Designing a minibinder against zinc finger protein 431

The starting design is a small helical protein of 83 residues, and its target is a sequence from zinc finger protein 431 of Elysia marginata.

Target: MRTHSGDNPYKCDVCGKTFRQSRSLTYHMRNHSGDKPYKCDVCGKSFSHASALTIHVIIHSGEKPYKCEVCGKGFSRGSVLSRHKKLHSGQEPYKCDLCGKEFSQKHRLNKHMRTFSCKN

Starting binder: PPPPSLAQLRAIVVEQAAAFKAEDPEPTAEDVFDVQAVLVELFEANGASEDDQIDLLEEFLERTMGNPSDEVYDEMYDRFFGN

Folding the sequences together gives this model.
């Protein structure tokens, strides 16, 4: 009978939960220890899993305070806005960031963005 | 009202469920709920309806836990959408 050994060999000493892999126990123990190695550079909040930090950083990037005065498009960082603004001076095609649709004229892109017509 | 970005939110859910599972292959329900709490913050920041949030959280749960028990679903609803 193998059910008494080897099925889930890694056991949490705090709550008694068992795991098949030592890595899973390691992650579980972070919940007991409060160890949160993934830290947000923007606000300092910490997380036990990398995916939580990634989702959290996406919330911050939805904050787009750097607005392009030419097309009204928002950016999370001033350096990205500066690089984007250089595209306007070269008579570059105007492209929707959401759907990739291109416009030969800025006011057509602006209308596209204002009306949320990406799904049309 | 502004259009919902449901497809964009779902793409994030799918991508992050895969990343979470690769990182933590035997997650507890509590580990999953901790990440779901951050997902709810994202959904609310983007104006997602409660019905859409429920659908997206269910998808994350199923992708990360495989076959979650009814008790896990019930705890998820209580924790994020309960009384």
């Amino acid at each position: 009978m193998r059910t008494h050994s080897g099925d889930n060999p890694y056991k949490c000493d705090v709550c008694g939960k068992t795991f098949r892999q030592s890595r899973s126990l390691t992650y579980h123990m972070r919940n007991h220890s409060g160890d949160k190695p993934y830290k947000c550079d923007v606000c300092g909040k910490s997380f036990s899993h990398a995916s939580a930090l990634t989702i959290h950083v996406i919330i911050h990037s939805g904050e787009k305070p750097y607005k392009c005065e030419v097309c009204g498009k928002g950016f999370s960082r001033g350096s990205v806005l500066s690089r984007h603004k250089k595209l306007h001076s070269g008579q570059e095609p105007y492209k929707c960031d959401l759907c990739g649709k291109e416009f030969s004229q800025k006011h057509r892109l602006n209308k596209h963005m204002r009306t949320f017509s990406c799904k049309n | 009202p502004p259009p919902p970005s449901l497809a964009q939110l779902r793409a994030i859910v799918v991508e992050q469920a895969a990343a979470f599972k690769a990182e933590d292959p035997e997650p507890t329900a509590e580990d999953v709920f901790d990440v779901q709490a951050v997902l709810v913050e994202l959904f609310e920041a983007n104006g997602a309806s409660e019905d859409d949030q429920i659908d997206l959280l269910e998808e994350f749960l199923e992708r990360t836990m495989g076959n979650p028990s009814d008790e896990v679903y019930d705890e998820m609803y209580d924790r994020f959408f309960g009384n």

The binder meets the target with its first two helices and the loop between them. Its I12, Q16, V38, L39 and L42 gather around a largely hydrophobic target patch that includes I55, I58 and I59. Its acidic E23, D24, E26 and D31 lie along a more polar stretch around target R20, Y27, N31 and H49.

All structures and binding effects here are model predictions, so experiments could tell a different story. Each step makes one or more swaps in the template, the best design so far, and is compared with it.

1. What happens with E23L/E26L/E41Q? The trio is predicted to diminish binding, and the model cannot place the variant reliably. In the template, binder E23 ends helix 1 with hydrogen bonds to target Y27, Y38 and the A50 backbone, loop residue E26 bonds to the R20 backbone, and E41 in helix 2 forms a salt bridge with K45. Leucine side chains cannot hydrogen bond and glutamine has no charge, so any of these losses could matter.

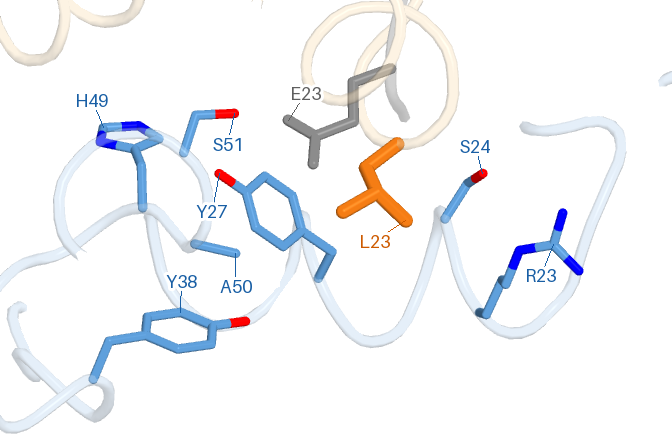
E23L beside target R23, Y27, Y38, H49 and A50, with the old side chain gray, the new one orange and target residues blue. Each close-up shows one of several predicted models, with close polar atoms joined by dashes; the text goes by what most predictions agree on, which may be fewer bonds.

2. How does A22D fare? Predicted binding is essentially unchanged. Near the end of helix 1, the binder's alanine makes a backbone hydrogen bond to target R23, whereas aspartate only grazes that residue. An acid placed near an arginine does not automatically form a salt bridge.

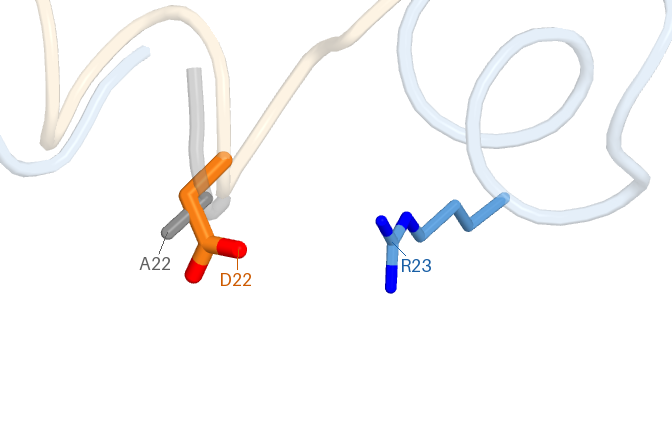
A22D with target R23.

3. What about T28W/L39I/L42F? By the model, this variant is about as likely to bind as the template. The large tryptophan in the binder's loop rests against target K17 and H28, which threonine only brushed. In helix 2, however, I39 loosens its hold on target I55, and F42 keeps I59 but gives up I55. The binder shifts, and gains and losses may cancel.

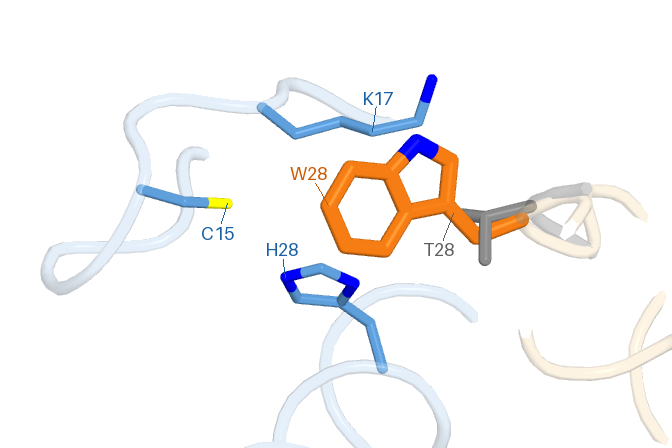
T28W with target K17 and H28, the old binder overlaid on the new pose.

4. What does P4M/D24N/A45R do? It is predicted to boost binding and becomes the template. Binder R45, in helix 2, reaches where alanine could not, lying against target I59 and forming a salt bridge with E63. M4 lightly touches target I58, while N24 stays against Y27 but loses its contact with H49. As the pose shifts, binder Q16 gains hydrogen bonds to target S51 and E41 loses its salt bridge. The credit cannot be assigned to one swap.

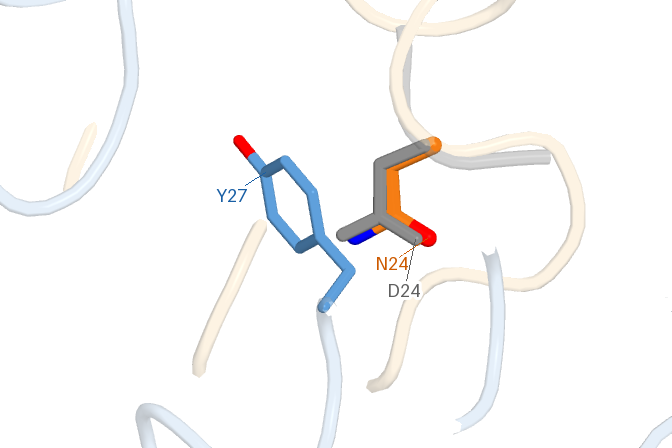
D24N with target Y27, the old binder overlaid on the new pose.

5. How does F20V/T28I/F81M compare? This design is much less likely to bind, by the model. Binder F20 in helix 1 lies against target H49 and S51, but the shorter valine hardly reaches S51 and leaves H49. Binder V35 also loses target A52. Position 28 stays at the fringe and position 81 has no lasting target contact, so lost packing at 20 is a plausible cause, though not an isolated one.

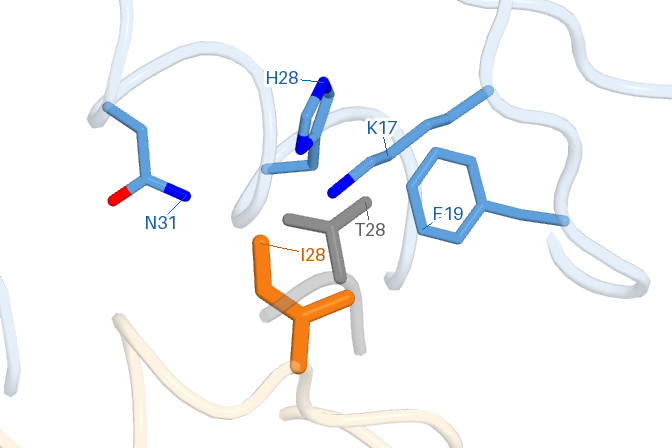
T28I with target K17, F19, H28 and N31.

6. What follows from M4F/Q16L/V35I? Predicted binding diminishes sharply, and no dependable pose emerges. Leucine cannot reproduce the side-chain hydrogen bond from binder Q16 to target S51. Isoleucine adds bulk where V35, in helix 2, already fits against target H49, S51 and A52. Either might upset the interface, as might the aromatic ring at position 4.

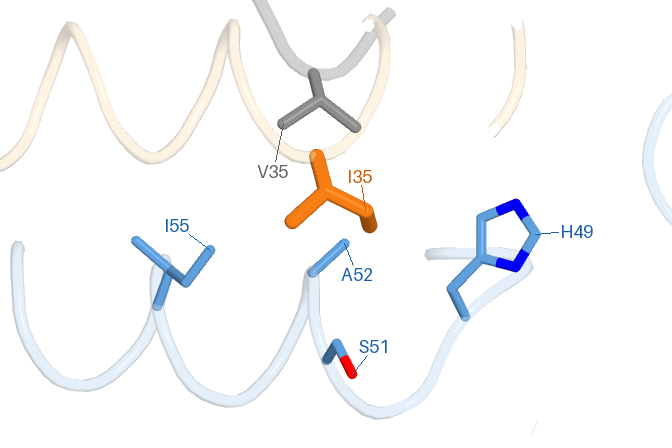
V35I with target H49, S51, A52 and I55.

7. What does A22D do on the current template? It makes no appreciable difference to predicted binding. This time the aspartate variant has the backbone hydrogen bond to target R23 and the alanine only skims it, the reverse of step 2. That bond seems to come and go with little consequence.

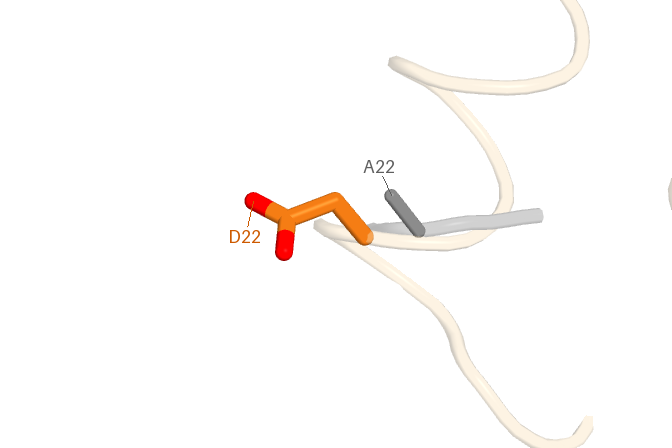
Close-up of A22D, with no target residue near enough to draw.

8. And R45A? The model finds binding about equally likely, so the template keeps its arginine. Alanine gives up both the packing on target I59 and the salt bridge to E63, and binder E41 slips off I59. Attractive as they look, the arginine's contacts appear dispensable, which suggests they do not by themselves explain step 4.

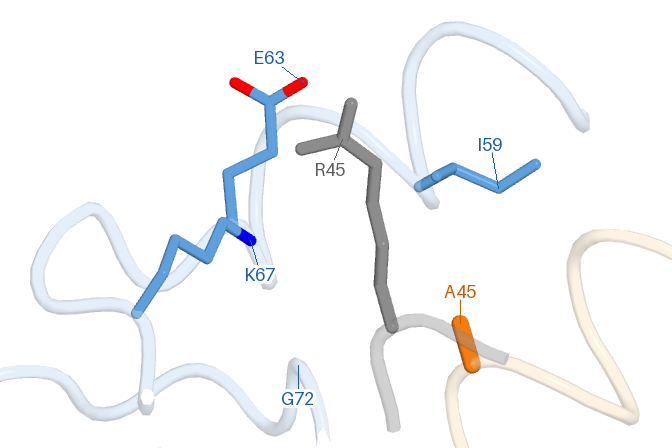
R45A with target I59 and E63.

9. Where does F20L/A22D/N67K lead? The variant is more likely to bind, by the model, and takes over as the template. Binder L20 keeps the packing on target H49 while letting go of S51. Binder E23 now settles against H49 and A50 and bonds to the S51 backbone, although it loses Y38 and Q16 loses its bonds to S51. D22 makes the backbone bond to target R23, and K67 has no lasting target contact. Since A22D alone was neutral, the gain may involve leucine making room for E23, but K67 cannot be ruled out.

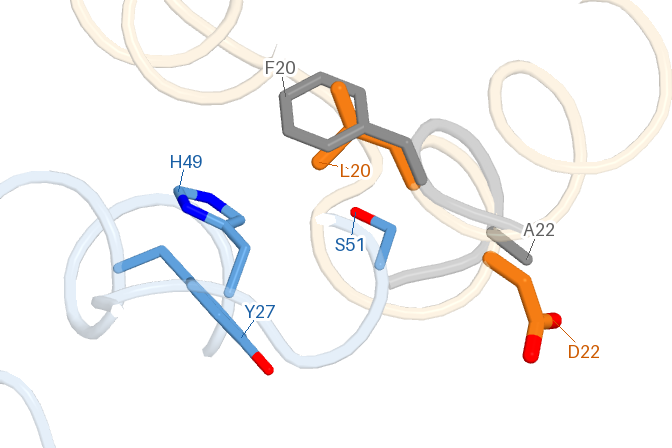
F20L and A22D with target Y27, H49 and S51.

10. What is the effect of D31L/D34L/E41M? These swaps are predicted to diminish binding greatly, leaving the binder without a trustworthy placement. All replace acids in helix 2 with hydrophobic side chains. Binder D31 had hydrogen bonded to target N31 and rested on H49, D34 had lain just within reach of N31 and S48, and E41 had touched I59. The polar surface around target N31 probably suits leucine poorly.

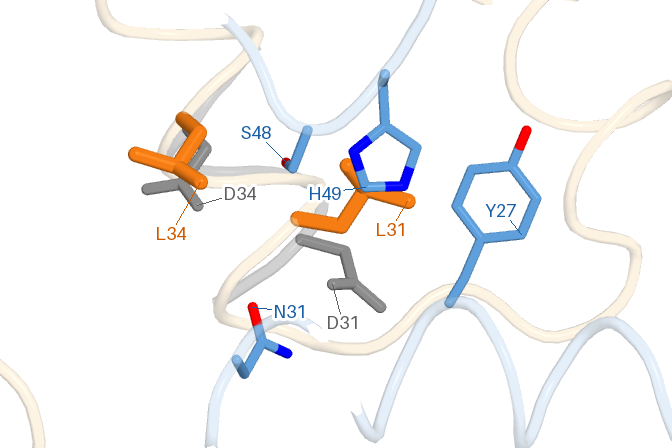
D31L and D34L with target Y27, N31, S48 and H49, the variant overlaid on the earlier pose.

11. What does E26N change? With this single swap, the design is far less likely to bind, by the model. In the template, binder E26 lies against target F19, R20 and S24, and hydrogen bonds to S24 and the backbones of R20 and Q21. Asparagine retains only a bond from its own backbone to S24, and binder E23 loses its bond to the S51 backbone. Glutamate's reach and charge apparently anchor the loop in a way that a shorter, neutral side chain cannot.

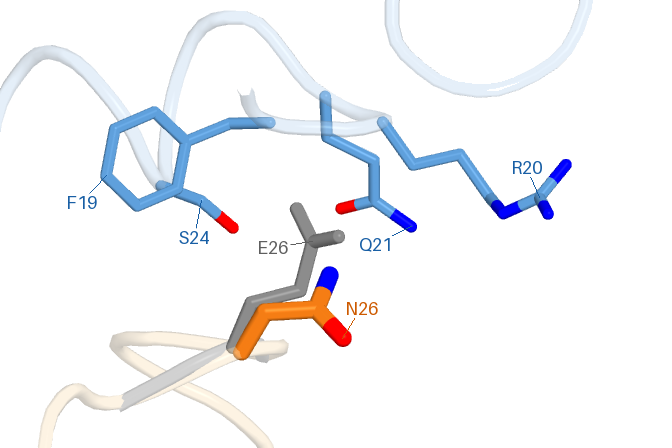
E26N with target F19, R20, Q21 and S24.

12. How about N24K/E26K/D31E? Predicted binding falls steeply, and the model settles on no convincing pose. Lysine at binder position 26 puts a positive charge where glutamate accepted hydrogen bonds, close to target R20. K24 replaces an asparagine that touched target Y27 and bonded to H49, and E31 lengthens the side chain bonded to target N31. Given step 11, losing E26 may be explanation enough.

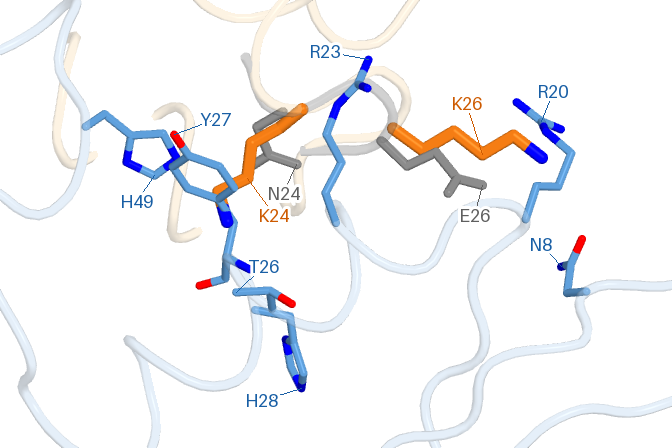
E26K and N24K with target R20, R23, Y27 and H49, the variant overlaid on the earlier pose.

13. What comes of I12L/T28A/R45K? The combination is predicted to diminish binding. Binder L12 in helix 1 still meets target I58, but A28 loses threonine's packing on F19, and K45 keeps I59 without the salt bridge to E63. Because removing that bridge cost little in step 8, the lost F19 contact or the altered shape at position 12 may matter more.

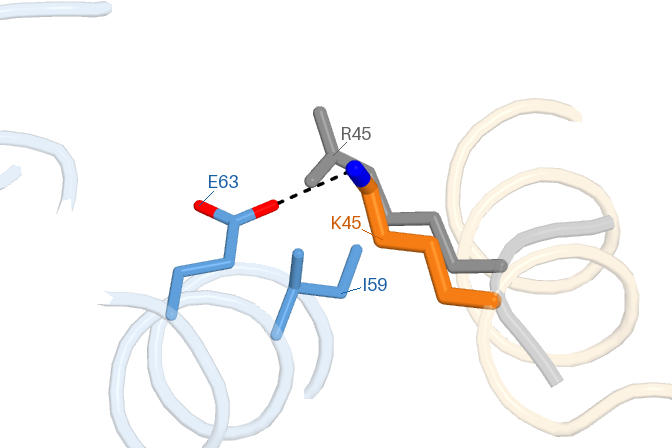
R45K with target I59 and E63.

14. How does L20V/V35I/L42F perform? By the model, binding becomes much less likely. Binder V20 trades packing on target H49 for a backbone bond to S51, and I35 loses A52. F42 spreads across target I55, I58 and I59, but the pose shifts and binder I12 comes off I58. Valine at 20 and isoleucine at 35 each featured in an earlier large drop, so both are suspects, though neither was tested alone.

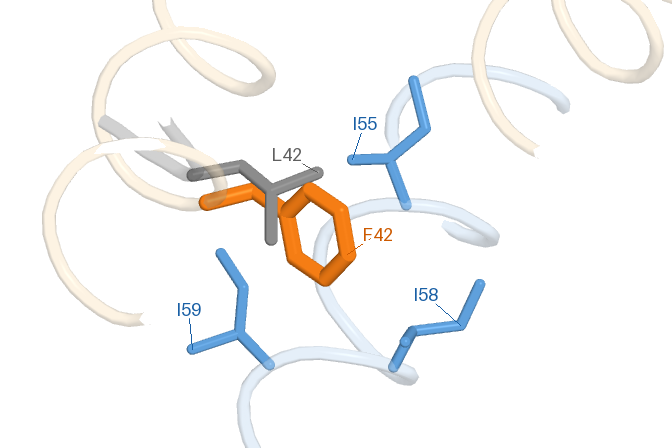
L42F with target I55, I58 and I59.

15. What happens with I12H/D31N/R45I? A large loss of binding is predicted. The more polar histidine at binder position 12 scarcely reaches target I58, and the binder's new N31 stays on H49 but drops the hydrogen bond to target N31. I45 touches target I59 and G62 without a salt bridge. Binder E41 regains its bridge to target K45, while V35 loses A52. Weakening the hydrophobic and polar patches together may account for the decline.

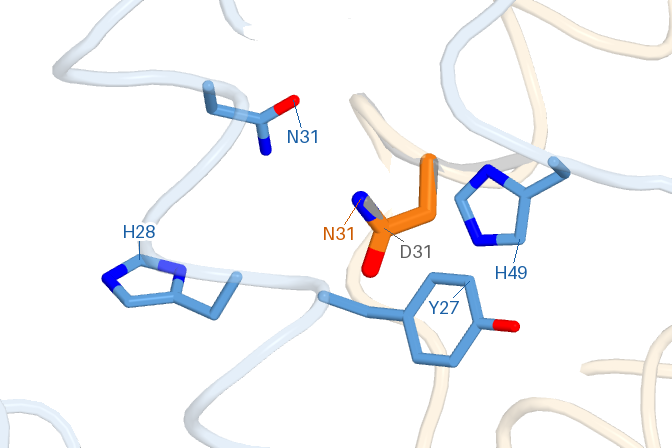
D31N with target Y27, H28, N31 and H49, the old binder overlaid on the new pose.

16. What does E50R do? It is predicted to boost binding, and the variant becomes the template. Binder position 50 is in helix 3, where neither glutamate nor arginine makes lasting contact with the target, so the contacts do not explain the gain. The charge reversal might act indirectly, through the binder's own fold.

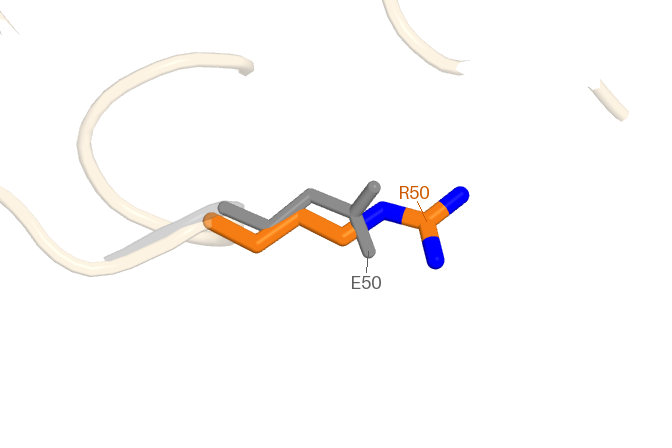
Close-up of E50R, with no target residue near enough to draw.

The best design overall carries P4M/F20L/A22D/D24N/A45R/E50R/N67K. By the model, it is far more likely to bind than the starting design, and its interface is predicted with confidence.

Final binder: PPPMSLAQLRAIVVEQAAALKDENPEPTAEDVFDVQAVLVELFERNGASRDDQIDLLEEFLERTMGKPSDEVYDEMYDRFFGN

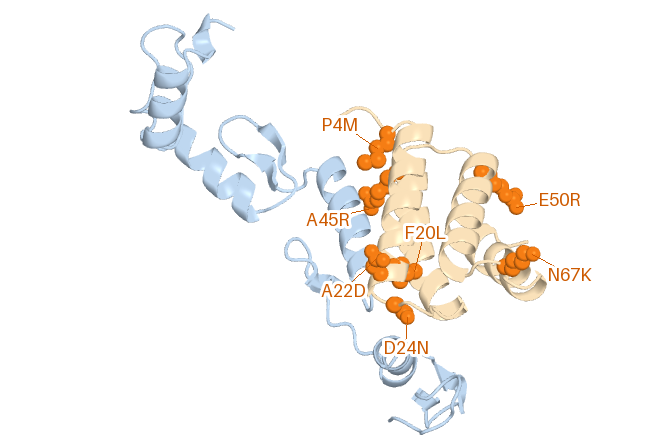
The final complex, with the target pale blue, the binder pale orange and side chains that differ from the start as orange spheres.

The predictions favor a binder that serves both the polar and the hydrophobic parts of this target. The clearest requirement is glutamate at binder position 26, reaching target S24 and the backbones of R20 and Q21. Around it, the favored design has E23 bonded to target Y27, A50 and S51, N24 bonded to H49, and D31 bonded to N31. On the hydrophobic side, it uses aliphatic side chains: I12 on target I58, L20 on H49, V35 on H49 and A52, and V38, L39 and L42 around I55, joined by the polar Q16. Alanine serves about as well as the charged residue at binder positions 22 and 45, and arginine is preferred to glutamate at 50, away from the interface.

Above all, the predictions argue against replacing binder E26. With less certainty, because these swaps came in groups, they also disfavor hydrophobic or positive replacements for the binder's other polar contacts, any of the tested alternatives to D31, valine at 20, isoleucine at 35 and histidine at 12.